# Editing a minibinder against a DUF2442 domain-containing protein

The starting design is a helical minibinder of 64 residues. Modelling cannot place it reliably on its target, a DUF2442 domain-containing protein, so its initial contacts are unknown.

Target sequence: MDMPRINAVTPKAGTLLDIEWQNGTRSSVNLIGWIATGGDLLAPLKSEEVWKTATVEDFGATVEWAGDDLAIDAYHLSQIAEDQRNYTGEDLAKWQEELGLSNNEAADLVGVSLRTWKNYKAGQEISEAIKIILCASRRDPLIMHAHYRPRTTGRPRTAA

Starting binder: SREELDRKIREAVDSDPEAREIYESIGDIEALTDEQLFALMTNDEATFRQRKIARKIVMIYLFG

Modelled complex:
């Protein structure tokens, strides 16, 4: 198990948190979804005065705020950061390769035309919905089980 | 050493009876695999506080 560790955190406006990881990389995360789904337990984090108290604890394994059990572990933070980061055409190509998908199959899985998929890999920005599909498919095998549609081998193109 | 590591963990948990109880329930922490250590920190049936205490203990073991 590769346990991520945090070097420093900087609380930002609202529920934004900037993270410096011990391996030298940096992330910016928005914890609004985590806080909202945490209900009354995490409601104190909506206060700017509490939010500002963020500290790194447990040898980089925890971010903790002042109050009763207001904390998030570094692994959970790293997963949120990965899901929220910007994805490039290279990320899409790597995702496609890791899943063993042809261009047509990748386009089908995320619900776009082949032309659009190629444009995304060339650098066109993807929607949040597509990013969610990419992230979920890496984590939940049911995404592939339910949605993957294998394509037959393509036919040779006739010269124009 | 094992004895020095046990002492460091005990120093961290002795003032909190709940933390001491959790450390004692772990048993031989050196016998645990990485997967078992991770499971202690993410146990869905434990309370949030219990998971936080377990994380403190495991991180002292690994990095203290």
């Amino acid at each position: 198990m590769d346990m991520p560790r945090i070097n420093a955190v900087t609380p930002k406006a609202g529920t934004l948190l900037d993270i410096e990881w011990q391996n030298g990389t940096r992330s910016s995360v928005n914890l609004i979804g985590w806080i909202a789904t945490g209900g009354d337990l995490l409601a104190p984090l909506k206060s700017e005065e509490v939010w500002k108290t963020a500290t790194v604890e447990d040898f980089g394994a925890t971010v903790e705020w002042a109050g009763d059990d207001l904390a998030i572990d570094a692994y959970h933070l790293s997963q949120i950061a990965e899901d929220q980061r910007n994805y490039t055409g290279e990320d899409l190509a790597k995702w496609q390769e890791e899943l063993g998908l042809s261009n047509n199959e990748a386009a089908d899985l995320v619900g776009v035309s082949l032309r659009t998929w190629k444009n995304y890999k060339a650098g066109q920005e993807i929607s949040e919905a597509i990013k969610i599909i990419l992230c979920a498919s890496r984590r939940d095998p049911l995404i592939m089980h339910a949605h993957y549609r294998p394509r037959t081998t393509g036919r040779p193109r006739t010269a124009a | 050493s094992r004895e020095e590591l046990d002492r460091k963990i005990r120093e961290a948990v002795d003032s909190d009876p709940e933390a001491r109880e959790i450390y004692e329930s772990i048993g031989d922490i050196e016998a645990l695999t990485d997967e078992q250590l991770f499971a202690l920190m993410t146990n869905d049936e434990a309370t949030f506080r219990q998971r936080k205490i377990a994380r403190k203990i495991v991180m002292i073991y690994l990095f203290g």

Every structure and outcome here comes from computation, not from measurement. Each variant is built on, and compared with, the best design so far, called the working design.

## D34→M

Problem: Binder D34 in helix 3, with no known partner, becomes a nonpolar methionine. Is predicted binding preserved?

Solution: No, it is reduced. Neither design has a dependable placement, so contacts cannot explain why.

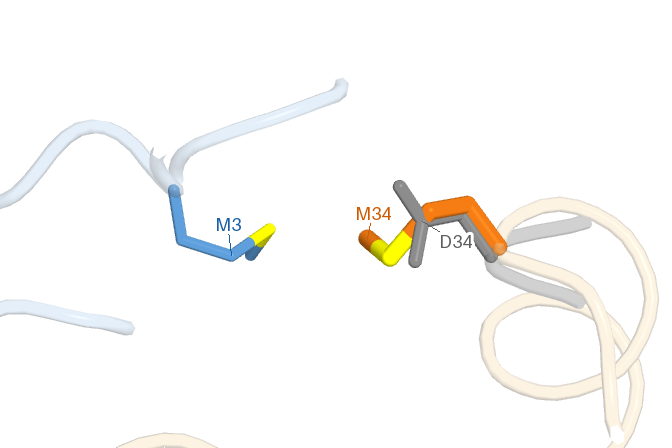
D34→M near target M3, with the old side chain gray, the new one orange and target residues blue. Throughout, dashed lines are the polar contacts of just the one model drawn; a bond that most other predictions lack is treated as absent in the text.

## R49→Q

Problem: Binder R49 in helix 4, its contacts also unknown, becomes a neutral glutamine. Is this tolerated without loss of predicted affinity?

Solution: No, computed affinity falls. The pose remains uncertain, though the positive charge may have been useful.

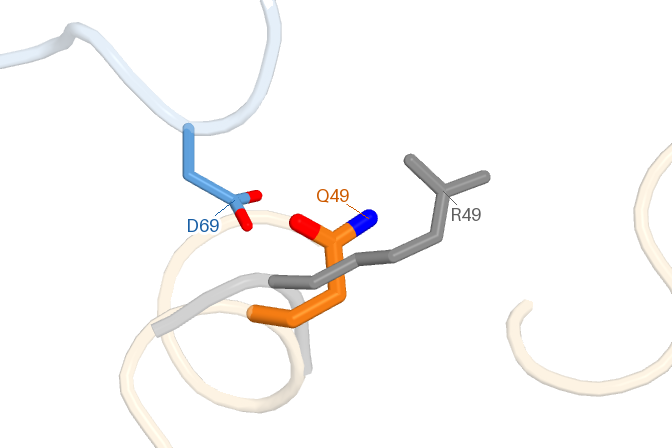
R49→Q beside target D69.

## K52→N

Problem: Binder K52 in helix 4, with no established contacts, becomes a shorter, uncharged asparagine. Would this be a stronger or a weaker candidate?

Solution: Weaker, the prediction suggests. There is still no trustworthy interface to supply a reason.

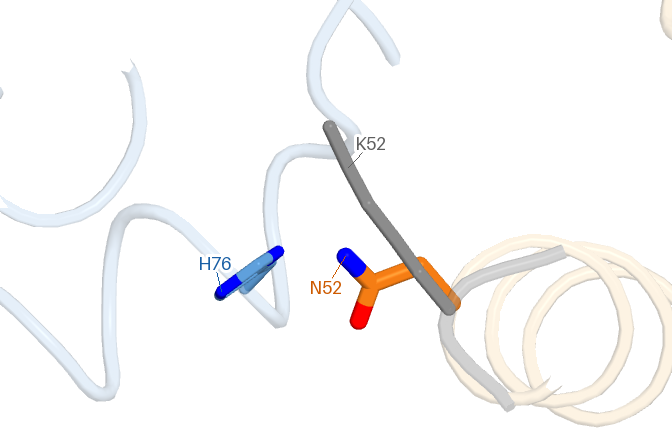
K52→N with target H76.

## I60→W

Problem: Binder I60 in helix 4, whose target neighbours are unknown, becomes a bulky tryptophan. Is modelled binding enhanced?

Solution: No, it is essentially unaltered. The large ring does not settle the pose, and the starting sequence remains the working design.

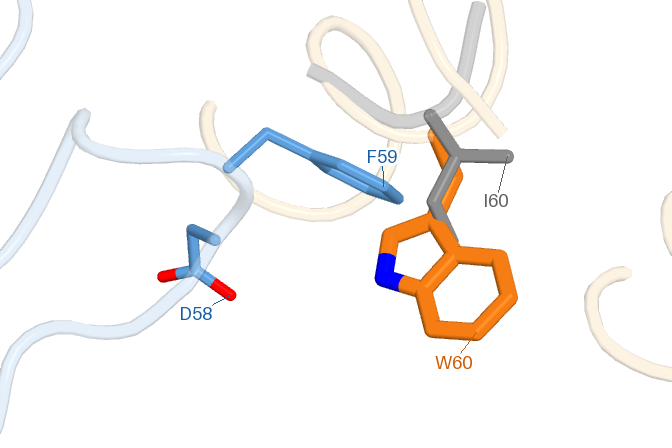
I60→W near target D58 and F59.

## F48→M/K56→R

Problem: In binder helix 4, F48 becomes a flexible methionine and K56 an arginine. Neither has known contacts. Does the pair impair predicted binding?

Solution: No, it improves it, and this variant becomes the working design. A well-defined pose appears, with binder M48 against target L42 and binder R56 resting on target D58 and forming salt bridges to D58 and E64. Methionine may fit more easily than a rigid ring, and arginine's broad charged tip may reach both acids. The edits come together, so neither can take sole credit.

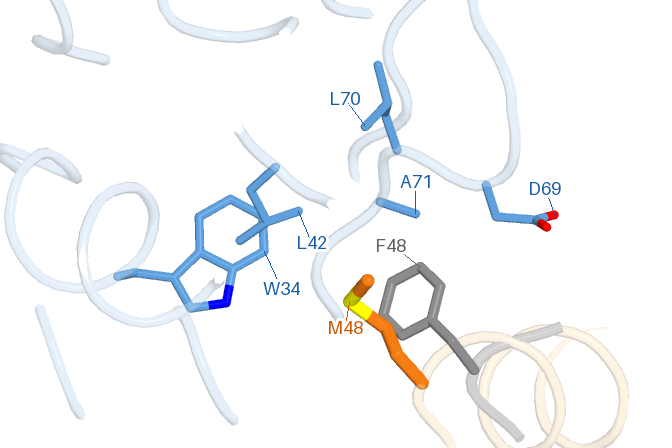
F48→M among target W34, L42, D69, L70 and A71.

## L37→Y/F63→D

Problem: Binder L37 in helix 3, which grazes target M1, becomes tyrosine. Binder F63 in helix 4, which lies against target R5 and F59, becomes aspartate. Is the pair predicted to strengthen or weaken binding?

Solution: It is predicted to weaken it greatly, and the placement becomes uncertain. Trading a packed ring for a small acid is a plausible cause, although the added bulk at position 37 could contribute.

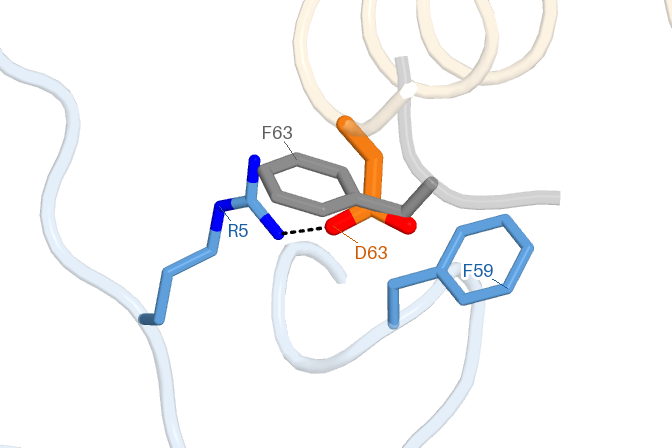
F63→D beside target R5 and F59.

## R49→P/R55→M

Problem: Binder R49, salt-bridged to target D69, becomes proline. Binder R55, which contacts target strand residues A61 and D73 and hydrogen-bonds to T62, becomes methionine. Is computed binding preserved?

Solution: No, it is sharply reduced, with no reliable pose. Proline may distort helix 4, while methionine cannot reproduce arginine's polar contacts. Either or both could be responsible.

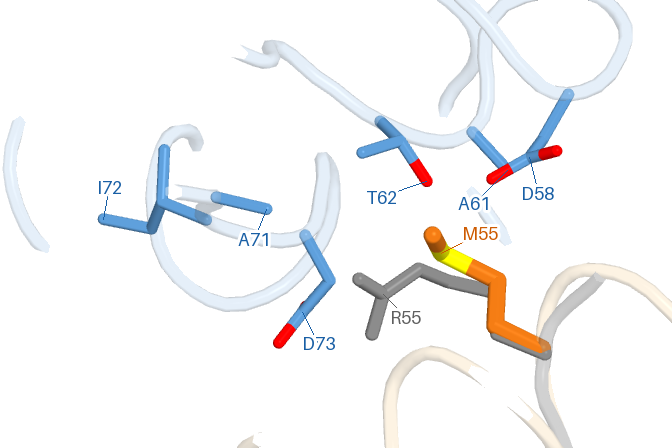
R55→M overlaid near target A61, T62 and D73.

## G64→M

Problem: The binder's terminal G64, which brushes target F59, becomes methionine. Is this tolerated without loss of predicted affinity?

Solution: No, the predicted loss is large, and the binder has no clear placement. The chain end may need glycine's smallness or flexibility, but so faint a contact explains little.

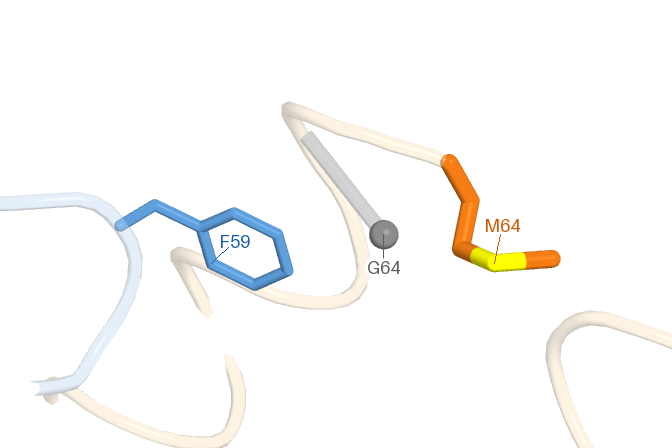
G64→M overlaid near target F59.

## R49→K

Problem: Binder R49, which leans on target loop residue D69 and pairs with its charge, becomes lysine. Would this be a stronger or a weaker candidate?

Solution: Neither; it seems equivalent in the prediction, and the working design keeps arginine. Lysine still contacts target D69, without the salt bridge. Since glutamine fares worse in the starting design, positive charge may matter more than this particular bridge.

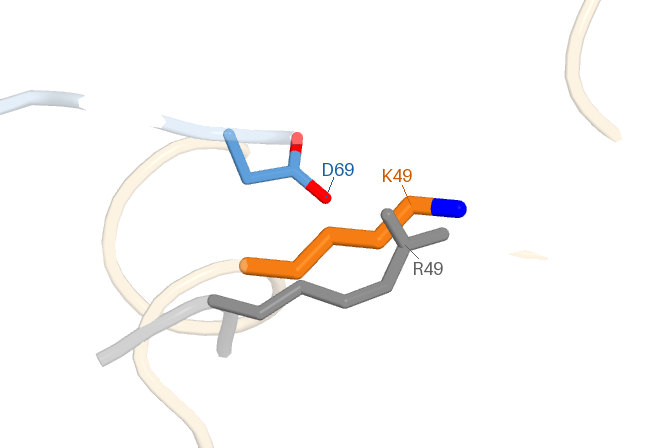
R49→K beside target D69.

## D34→L

Problem: Binder D34, now in slight contact with target M1, becomes leucine. Is modelled binding enhanced?

Solution: No, it is greatly diminished, and the pose is unresolved. With methionine also unfavorable, this position may prefer a polar or acidic residue, perhaps for the sake of the binder's own helix. The contacts do not explain it.

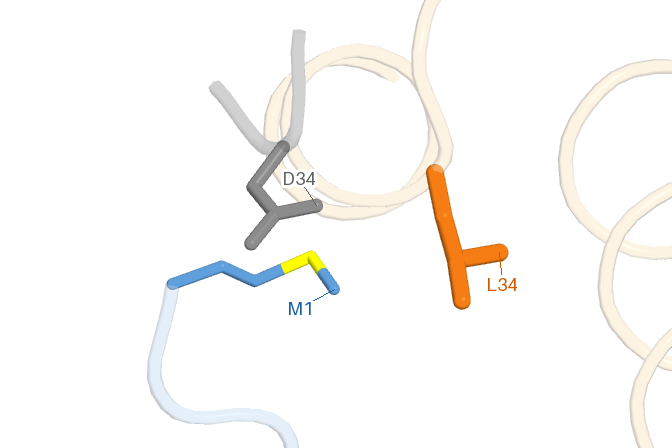
D34→L overlaid near target M1.

## L62→Y/G64→I

Problem: Binder L62 in helix 4 becomes tyrosine, and G64 becomes isoleucine. The old residues only skim target M1 and F59, respectively. Does the pair impair predicted binding?

Solution: Yes, severely, and no dependable pose remains. This fits the idea that position 64 tolerates bulk poorly, but tyrosine's share is unknown.

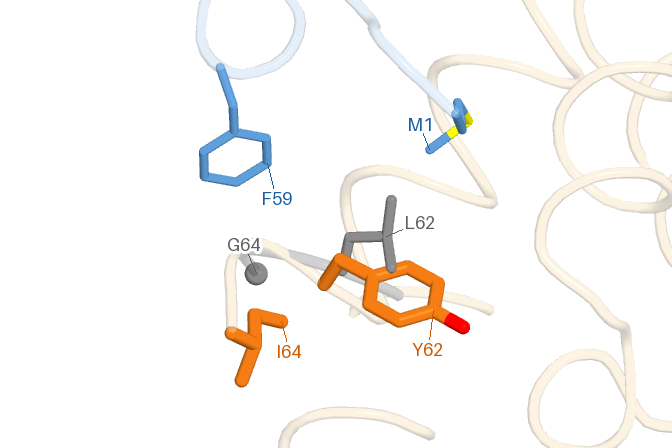
L62→Y/G64→I overlaid near target M1 and F59.

## K52→Q

Problem: Binder K52, which forms salt bridges with target E64 and D69, becomes glutamine. Is this predicted to strengthen or weaken binding?

Solution: It is predicted to weaken it greatly, leaving the placement in doubt. Glutamine, like asparagine earlier, can hydrogen-bond but carries no charge. The two target acids probably need a positive partner.

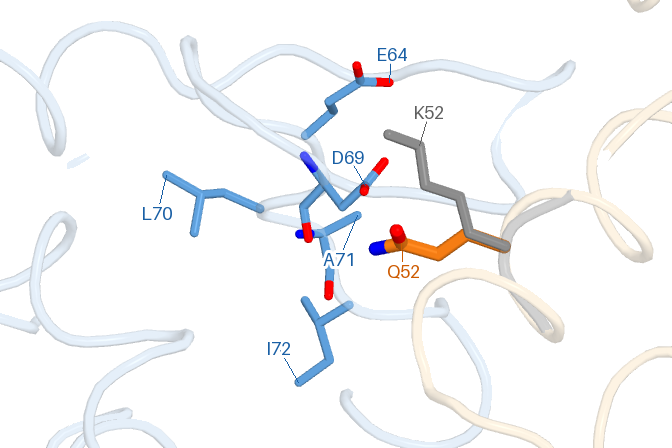
K52→Q overlaid near target E64, D69 and A71.

## R55→E

Problem: Binder R55, lying against target A61 and D73 and hydrogen-bonded to T62, becomes glutamate. Is computed binding preserved?

Solution: No, it is reduced, and the new contacts cannot be read reliably. Reversing the charge likely sets up repulsion with target D73 and may also sacrifice the hydrogen bond.

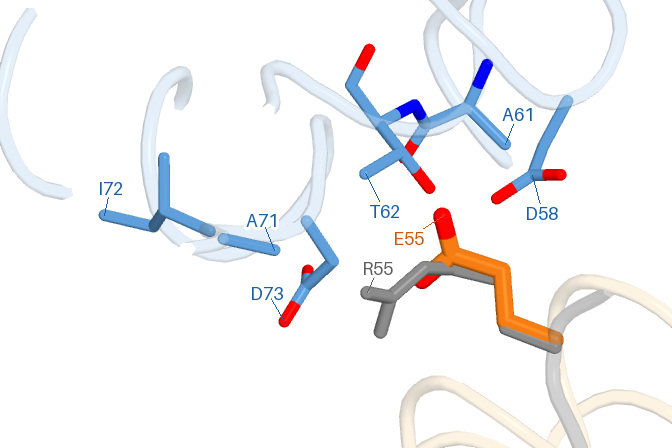
R55→E overlaid near target A61, T62 and D73.

## D6→E

Problem: Binder D6 in helix 1, which has no consistent target contact, lengthens by one carbon to glutamate. Is this tolerated without loss of predicted affinity?

Solution: Yes, and computed affinity even improves, so E6 joins the working design. It has no regular target partner either, so contacts do not account for the gain. Glutamate favors helices more than aspartate does and may steady the binder's fold.

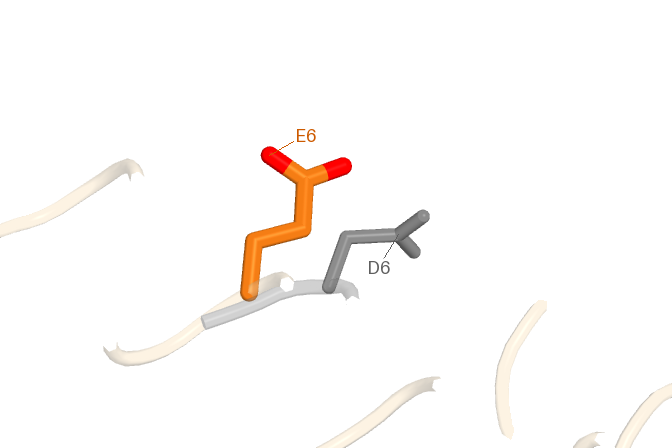
D6→E, with no target residue close enough to draw.

## M59→D

Problem: Binder M59 in helix 4, nestled against target D58, F59 and A61, becomes aspartate. Would this be a stronger or a weaker candidate?

Solution: Much weaker, by prediction, and without a settled pose. Aspartate probably gives up nonpolar packing while putting a negative charge beside target D58.

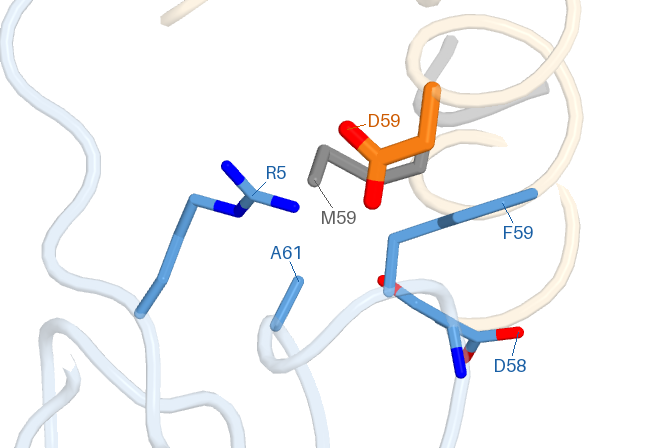
M59→D overlaid near target R5, D58, F59 and A61.

## F63→Y

Problem: Binder F63, resting on target R5 and F59, gains a hydroxyl to become tyrosine. Is modelled binding enhanced?

Solution: Yes, greatly, and the edit is carried forward. Tyrosine meets the same two target residues. It keeps the ring that aspartate lacks, and its polar tip may suit the surroundings of target R5, but no new contact explains the size of the gain.

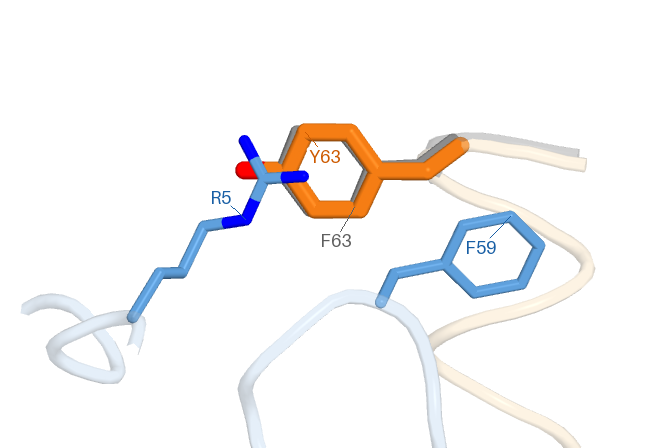
F63→Y beside target R5 and F59.

## The resulting design

The best design overall carries D6→E/F48→M/K56→R/F63→Y. It is predicted to bind far better than the start, with a confidently modelled interface.

Final binder: SREELERKIREAVDSDPEAREIYESIGDIEALTDEQLFALMTNDEATMRQRKIARRIVMIYLYG

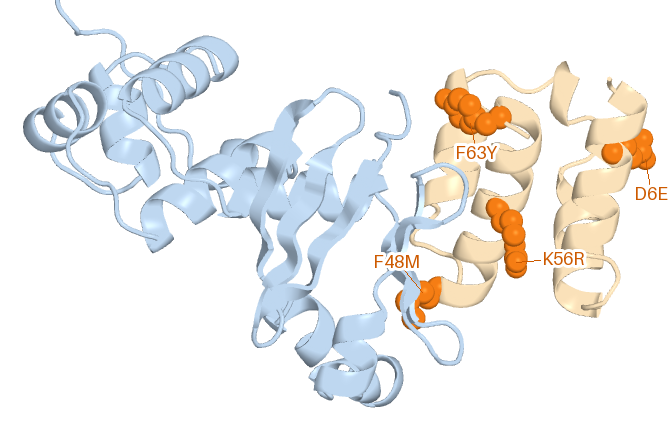
The whole final complex, with the target pale blue, the binder pale orange and side chains that differ from the start as orange spheres.

## What this target wants

The predictions favor a helix that offers positive charges to the target's acids. On binder helix 4, K52 bridges target E64 and D69, while R55 pairs with target D73 and hydrogen-bonds to T62. Binder position 49 accepts arginine or lysine beside target D69. Binder R56 lies against target D58, although its earlier salt bridges are absent from the final model.

Around these charges, the models favor nonpolar packing: binder M48 on target L42, binder M59 on target D58, F59 and A61, and an aromatic ring, preferably tyrosine, at binder position 63 against target R5 and F59. From helix 3, binder F38, M41 and T42 together cover the target's first three residues and Y75, though no variant tests them. Away from the interface, glutamate is preferred to aspartate at binder position 6.

In the binder, the predictions argue against neutral amides at 49 or 52, acids at 55 or 59, nonpolar replacements for D34, and bulk at 64. Proline at 49 and aspartate at 63 are also suspect, but each appears only alongside another edit.